# Nanobody substitutions against an archaeal acetyltransferase

The binder covered a loop-rich surface of an archaeal acetyltransferase, bordered by short stretches of strand and helix, where aromatic and aliphatic side chains lay among charged ones. The binder was a nanobody (VHH) of 122 residues, and the target sequence may represent one domain of the enzyme. All structures and binding changes described here came from computation, not from experiment.

Target sequence: MRSDSRFKNKGHRTKGKIDIGCDVWVGADSTILGGVNVGHGAIIGADSVVTKDVEPYSIVAGNPAKHIKYRFSEKIRNQLLELKWWEWDEEKIERNKKFFSTDLREVDDVYSLIR

Starting nanobody: QVQLVESGGGVVQAGGSLRLSCAASGSVDDDDIMAWYRQAPGNVRRLVAAILLVISSKNYEDSVRGRFTISRDNAENTVSLQMNSLKPEDTAIYYCNVKSLGFPSGSAGQSWGQGTQVTVSS

Predicted complex (target, then binder):
Amino acid sequence: MRSDSRFKNKGHRTKGKIDIGCDVWVGADSTILGGVNVGHGAIIGADSVVTKDVEPYSIVAGNPAKHIKYRFSEKIRNQLLELKWWEWDEEKIERNKKFFSTDLREVDDVYSLIR
Amino acid sequence: QVQLVESGGGVVQAGGSLRLSCAASGSVDDDDIMAWYRQAPGNVRRLVAAILLVISSKNYEDSVRGRFTISRDNAENTVSLQMNSLKPEDTAIYYCNVKSLGFPSGSAGQSWGQGTQVTVSS
Repeated sequence: MRSDSRFKNKGHRTKGKIDIGCDVWVGADSTILGGVNVGHGAIIGADSVVTKDVEPYSIVAGNPAKHIKYRFSEKIRNQLLELKWWEWDEEKIERNKKFFSTDLREVDDVYSLIR
Repeated sequence: QVQLVESGGGVVQAGGSLRLSCAASGSVDDDDIMAWYRQAPGNVRRLVAAILLVISSKNYEDSVRGRFTISRDNAENTVSLQMNSLKPEDTAIYYCNVKSLGFPSGSAGQSWGQGTQVTVSS
């Protein structure tokens, strides 16, 4: 399964240079303008035109795309960015299965899940 | 934990229509993604249509655009797929899916129904 590369490039319409983080979902027929950075875990709705950088774990949509909401609280988003789980090797992923199977909207502190 | 039950599959002549329904039991968050996938014999499961619930943002596979419509009935916690102008190549098992955006990785937060068969005869 190639979820990471599909998430990075799904719905990509622009030919310019862009930087898309890990675990990004891009809705169909969206355009991301050149020079835009899309943060890790961002969600871009279908038929969107992304003209500015997208913050990590932000849900955006529209033409021009606007911020709708964050997937997680600010504390949790900051902890995920510190952890950089997308850089973990297989051994670290394997020992942290609980982290990957926990709904982070329901926790106060991600570090309590990390081994 | 979300449980998904699909209905509405069956056998139909080419050019015909079917409406699939997916009932979700349990909580589906407004920022989650609900979707229909399909799997033809010998092939991988592929996305057909998806809806980002918070804004009703809809995706379609190119081959179904203009023929299929995904929609949500908020009063019934149900997602439907209206399939018009059906073709033999639409024959597949159709699976309902919820992708929770509460999990760190996109693959970890998914729930699947058992699938419903759609057969389009020529």

Residues are numbered sequentially along each chain, rather than by an antibody scheme. Every substitution was made in the nanobody, and each trial was built on and compared with the best design so far.

## Trial 1: Ser57Arg

Ser57Arg, in CDR2, was predicted to leave binding about the same. Serine had hydrogen-bonded to the backbone of target Ala46. The longer arginine kept that bond, added one to the backbone of target Asp47, and packed against target Gly45, Ala46 and Ala61. Meanwhile, binder Asn59 lost contacts with target Trp25, Gly27 and Ala28, which may have offset the gains. The starting design stayed in place.

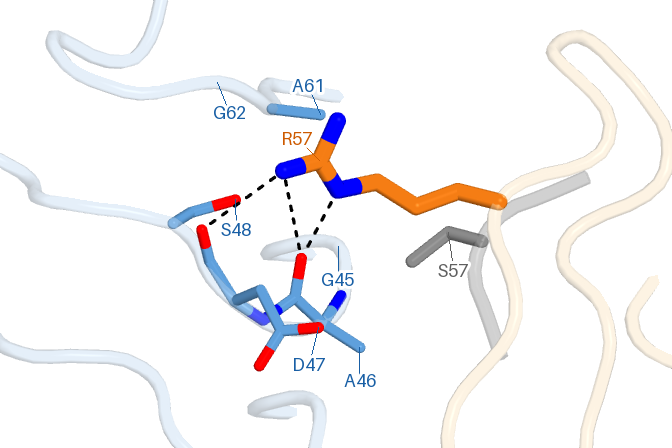
Ser57Arg near target Ala46, Asp47 and Ala61, with the old side chain in gray, the new one in orange and target residues in blue. Only one of the repeated predictions is pictured each time, with dashes for its possible hydrogen bonds; only those that persist from model to model count as bonds in the text.

## Trial 2: Asn59Gly

The calculation favored Asn59Gly, also in CDR2. Asparagine had rested against target Trp25, Gly27 and Ala28 and hydrogen-bonded to the Ala28 backbone, whereas glycine only grazed target Ala28 and Ala46. Binder Ser105 also lost contact with target Trp85. These losses do not explain an improvement, though a polar side chain may have been costly to accommodate here. Gly59 was carried forward.

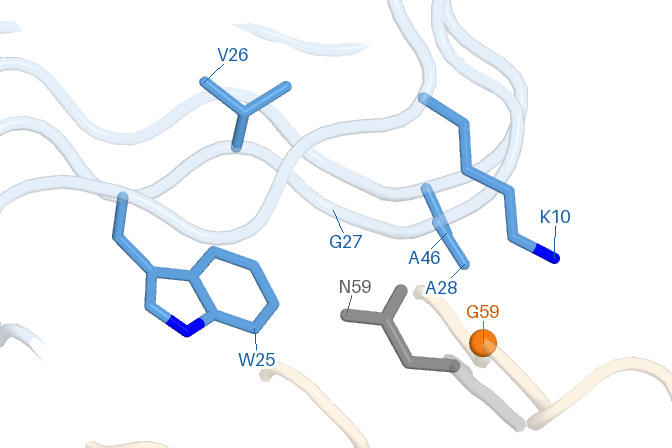
Asn59Gly beside target Trp25, Gly27, Ala28 and Ala46.

## Trial 3: Ile33Leu and Gly102Trp

Together, Ile33Leu in CDR1 and Gly102Trp in CDR3 were predicted to diminish binding greatly. Leucine lay against target Trp25, as isoleucine had. Tryptophan preserved the glycine's backbone hydrogen bond with target Leu104 and added packing on target Phe72 and Arg105. However, that arginine lost interactions with binder Asp29, Asp32 and Ser100. The bulky ring may have displaced these partners, but the two substitutions were not separated, and neither was kept.

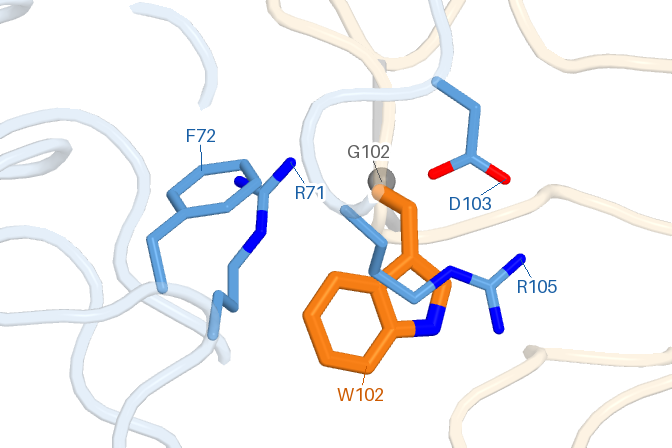
Gly102Trp among target Arg71, Phe72, Asp103 and Arg105.

## Trial 4: Lys58Gln

Lys58Gln made no real difference to predicted binding. Both side chains at this CDR2 position only brushed target Ala46 and Asp47, so the positive charge apparently contributed little. Lys58 was retained.

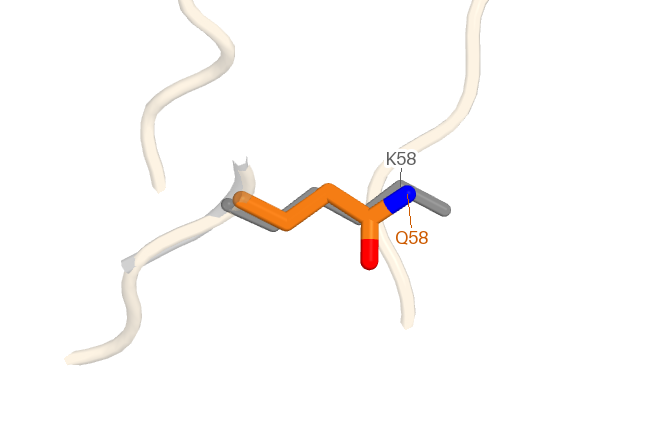
Lys58Gln, with no target residue close enough to be drawn.

## Trial 5: Leu52Phe and Gly59Ile

The CDR2 pair Leu52Phe and Gly59Ile was strongly disfavored by the calculation. Phenylalanine took over the leucine's contact with target Ile43, and isoleucine pressed against target Ala28, which glycine had scarcely reached. Binder Asp31 stopped packing on target Lys69. The added bulk may have hindered seating of the nanobody, though either substitution could have been responsible. Both were dropped.

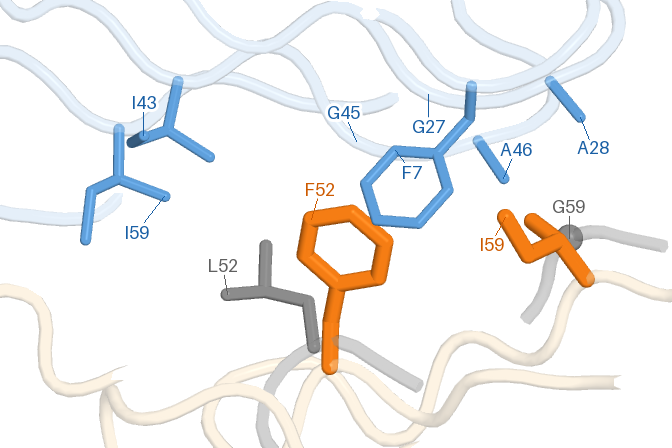
Leu52Phe and Gly59Ile near target Ala28, Ile43 and Ala46.

## Trial 6: Leu101Phe

A large drop in binding was predicted for Leu101Phe, in CDR3. Leucine had nestled against target Ile43 and Arg71, with its backbone hydrogen-bonded to Arg71. Phenylalanine kept all of this and also reached target Trp25. The contacts alone do not explain the drop, but a rigid, flat ring may have fitted the space poorly. Leu101 stayed.

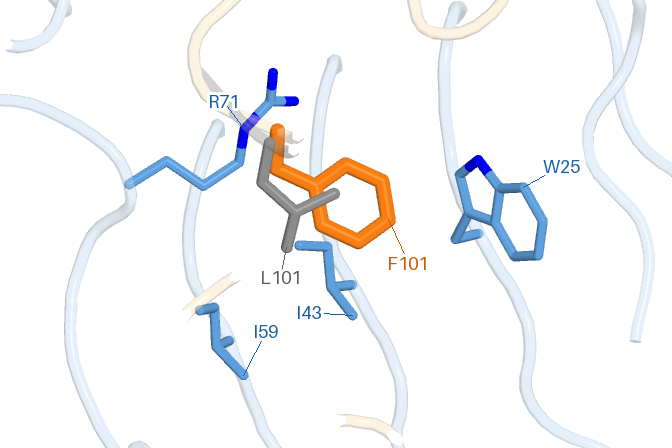
Leu101Phe among target Trp25, Ile43, Ile59 and Arg71.

## Trial 7: Leu101Tyr

Leu101Tyr was predicted to be very harmful. Tyrosine reproduced the leucine's packing on target Ile43 and Arg71 and its backbone hydrogen bond. Since phenylalanine had fared similarly, the ring seemed a likelier cause than the hydroxyl group. The substitution was discarded.

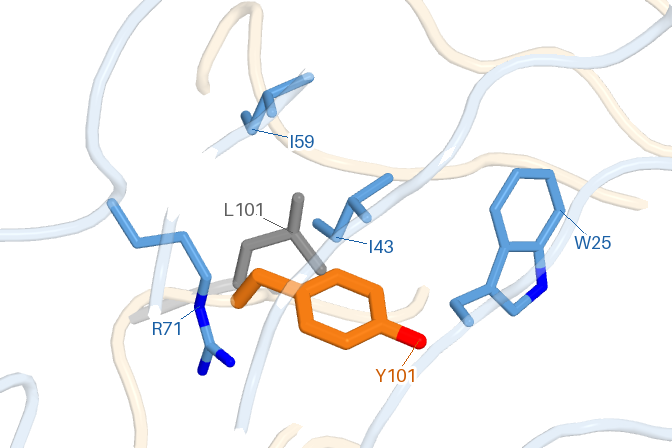
Leu101Tyr among target Trp25, Ile43, Ile59 and Arg71.

## Trial 8: Gly102Asp

The calculation disfavored Gly102Asp. Aspartate kept the backbone bond with target Leu104 and formed a salt bridge with target Arg105, but it also sat near the like charge of target Asp103. In addition, Arg105 lost its salt bridge with binder Asp32 and its hydrogen bond with binder Ser100. As with tryptophan, a side chain here seemed to compete with existing partners. Gly102 remained.

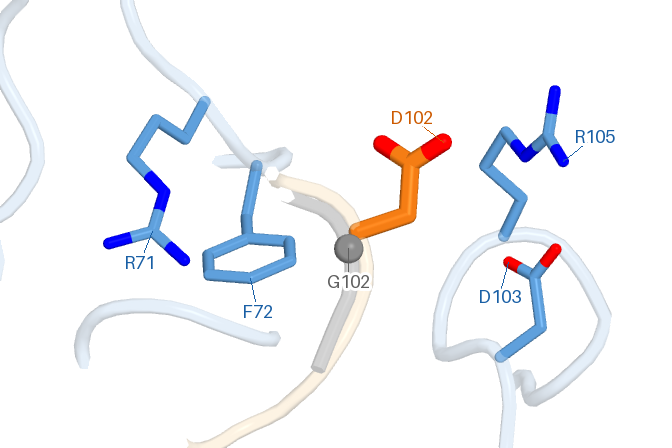
Gly102Asp near target Asp103 and Arg105.

## Trial 9: Phe103Gly

Phe103Gly, in CDR3, was predicted to diminish binding sharply. The backbone hydrogen bond to target Arg71 survived, but the ring's packing across target Ser101, Thr102 and Asp103 disappeared. New contacts from binder Pro104 and Ser105 to target Trp85, and from Ser105 to target Phe100, did not compensate. The ring probably supplied important buried surface, and glycine may also have loosened the loop. Phe103 was kept.

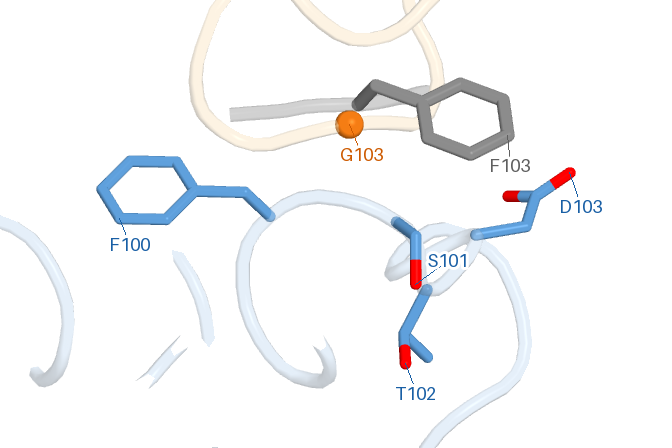
Phe103Gly beside target Phe100, Ser101, Thr102 and Asp103.

## Trial 10: Asp29Leu

Asp29Leu, in CDR1, was predicted to be harmless but brought no gain. Leucine still lay against target Arg105 without the aspartate's salt bridge, and binder Ser105 picked up contacts with target Trp85 and Phe100. The bridge may have been dispensable because binder Asp31 and Asp32 also paired with that arginine. The best design so far was unchanged.

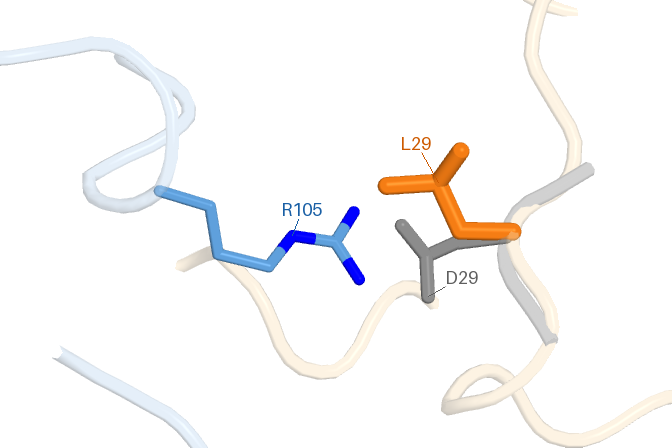
Asp29Leu next to target Arg105.

## Trial 11: Leu101Ile

Binding was predicted to diminish with Leu101Ile. Isoleucine kept the contacts with target Ile43 and Arg71, but binder Leu52 no longer packed on Ile43. Branching closer to the backbone may have disturbed how the two binder residues shared that patch. With the aromatic variants, this suggested that shape mattered beyond hydrophobicity. Leucine was retained.

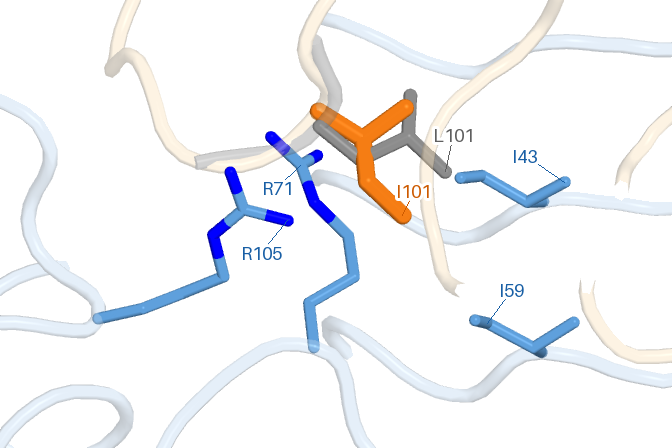
Leu101Ile near target Ile43, Ile59 and Arg71.

## Trial 12: Gly106Leu

Gly106Leu, in CDR3, was predicted to boost binding greatly. Glycine had offered only a backbone hydrogen bond to target Asp23. Leucine kept it and added packing on target Asp23, Trp25 and Ile43, while binder Ser105 regained contact with target Trp85. The new side chain probably covered hydrophobic surface that had been left open. This variant became the best design so far.

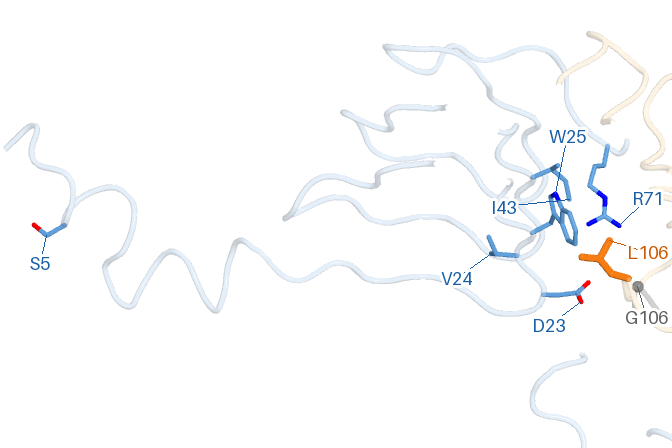
Gly106Leu against target Asp23, Trp25 and Ile43.

## Trial 13: Asp29Ala

The calculation was indifferent to Asp29Ala. Aspartate had packed on target Arg105 and formed a salt bridge with it, while alanine hardly reached it. Together with the leucine variant, this implied that neither charge nor size mattered much at this CDR1 position. The substitution was not adopted.

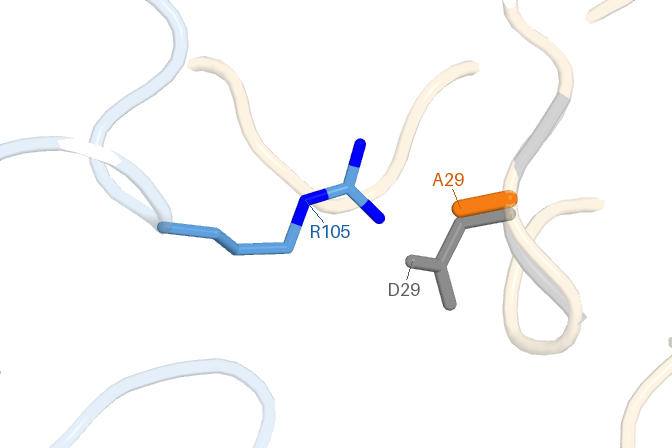
Asp29Ala next to target Arg105.

## Trial 14: Gly102Val

Gly102Val was heavily disfavored by the calculation. Valine packed on target Asp103, Leu104 and Arg105, and a backbone hydrogen bond to target Arg71 replaced the one with Leu104. The whole pose shifted: binder Phe103 gained contacts with target Trp85, Phe99 and Phe100, while binder Leu52 left target Ile43 and binder Asp31 stopped packing on target Lys69. The original arrangement apparently had little room for a side chain here, so glycine stayed.

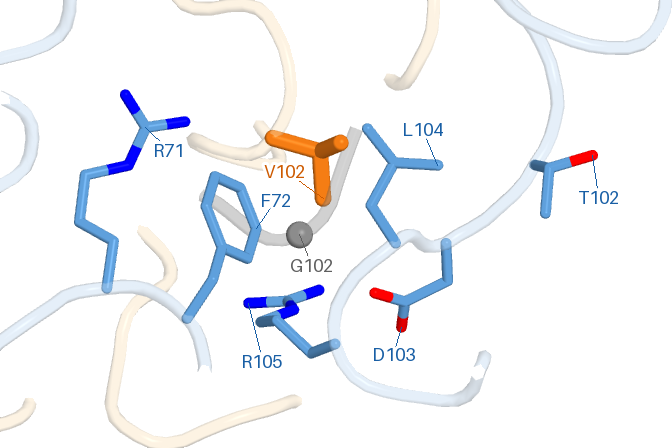
Gly102Val among target Arg71, Asp103, Leu104 and Arg105.

## Trial 15: Asp32Asn and Ser57Arg

Combining Asp32Asn in CDR1 with Ser57Arg in CDR2 was predicted to be helpful. Asparagine gave up the salt bridge with target Arg105 and made no stable target contact. Arginine again extended the serine's reach, packing on target Gly45, Ala46 and Ala61 and bonding to the backbone of Ala46 and Asp47. Binder Asp29, Asp31 and Lys99 lost packing on target Arg105, Lys69 and Trp25, respectively.

Ser57Arg had been neutral earlier, when it cost binder Asn59 its contacts, and Gly59 may have removed that trade-off. Neither substitution was tried alone in this background, however, so the credit could not be assigned. Both were carried forward.

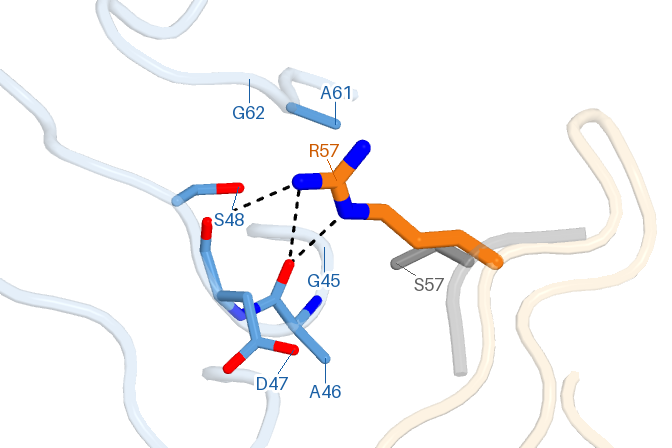
Ser57Arg beside target Gly45, Ala46, Asp47 and Ala61.

## Trial 16: Arg57Lys and Pro104Arg

Arg57Lys in CDR2 with Pro104Arg in CDR3 was predicted to be very harmful. The variant could not be placed reliably on the target, so its contacts were unknown. Previously, Arg57 had bonded to the backbone of target Ala46 and Asp47, and Pro104 had rested on target Phe99, Phe100 and Leu104. Lysine offers fewer hydrogen-bonding options than arginine, and a flexible, charged side chain would be expected to suit the proline's hydrophobic site poorly. Either could have contributed, and neither was kept.

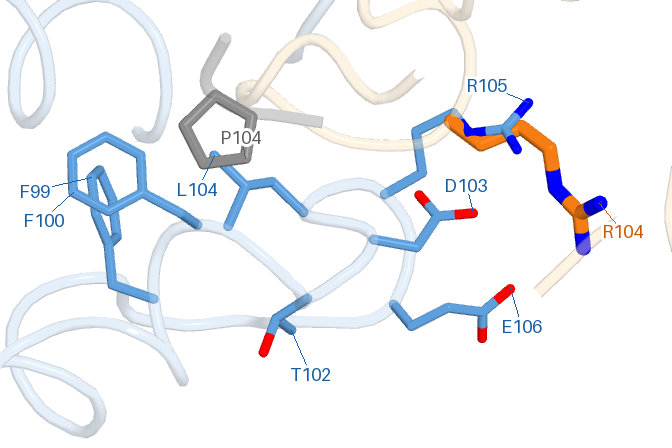
Pro104Arg near target Phe99, Phe100 and Leu104, with the variant laid onto the earlier design's pose.

## The final design

The best design overall came from trial 15 and carried Asp32Asn, Ser57Arg, Asn59Gly and Gly106Leu. It was predicted to bind far better than the starting nanobody, and its interface was modelled with confidence.

Final nanobody: QVQLVESGGGVVQAGGSLRLSCAASGSVDDDNIMAWYRQAPGNVRRLVAAILLVISRKGYEDSVRGRFTISRDNAENTVSLQMNSLKPEDTAIYYCNVKSLGFPSLSAGQSWGQGTQVTVSS

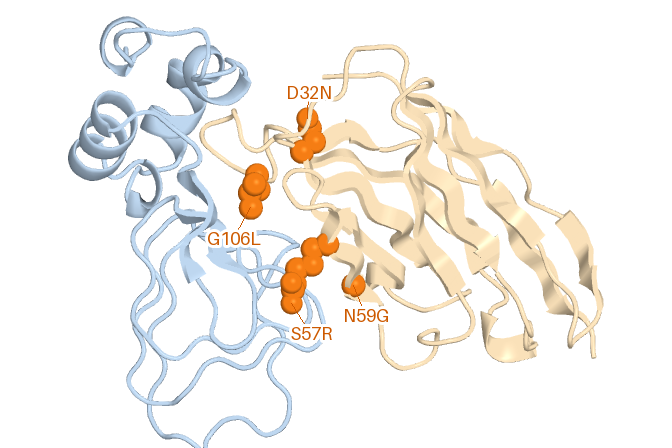
The whole final complex, with the target in pale blue, the binder in pale orange and side chains that differ from the start as orange spheres.

## What the target wants from a binder

The predictions favored a closely fitted, largely hydrophobic CDR3. They preferred leucine at binder position 101 against target Ile43 and Arg71, glycine at 102 beside the target Leu104 backbone, phenylalanine's ring at 103 across target Ser101 to Asp103, and leucine at 106 over target Trp25 and Ile43. Binder Pro104 covered target Phe99 and Phe100, although its role was never isolated.

In CDR2, the calculation preferred glycine to asparagine at position 59. Arginine at 57, reaching the target backbone at Ala46 and Asp47, was favored only in the design that also held Asn32, Gly59 and Leu106. Binder positions 29 and 58 tolerated loss of their charge.

The predictions argued against aromatic rings or isoleucine at 101, side chains at 102, removal of the ring at 103, and enlarging 52 and 59 together. Extra contacts alone were a poor guide: the clearest predicted gain from a single substitution came from covering hydrophobic surface while preserving the existing backbone hydrogen bond.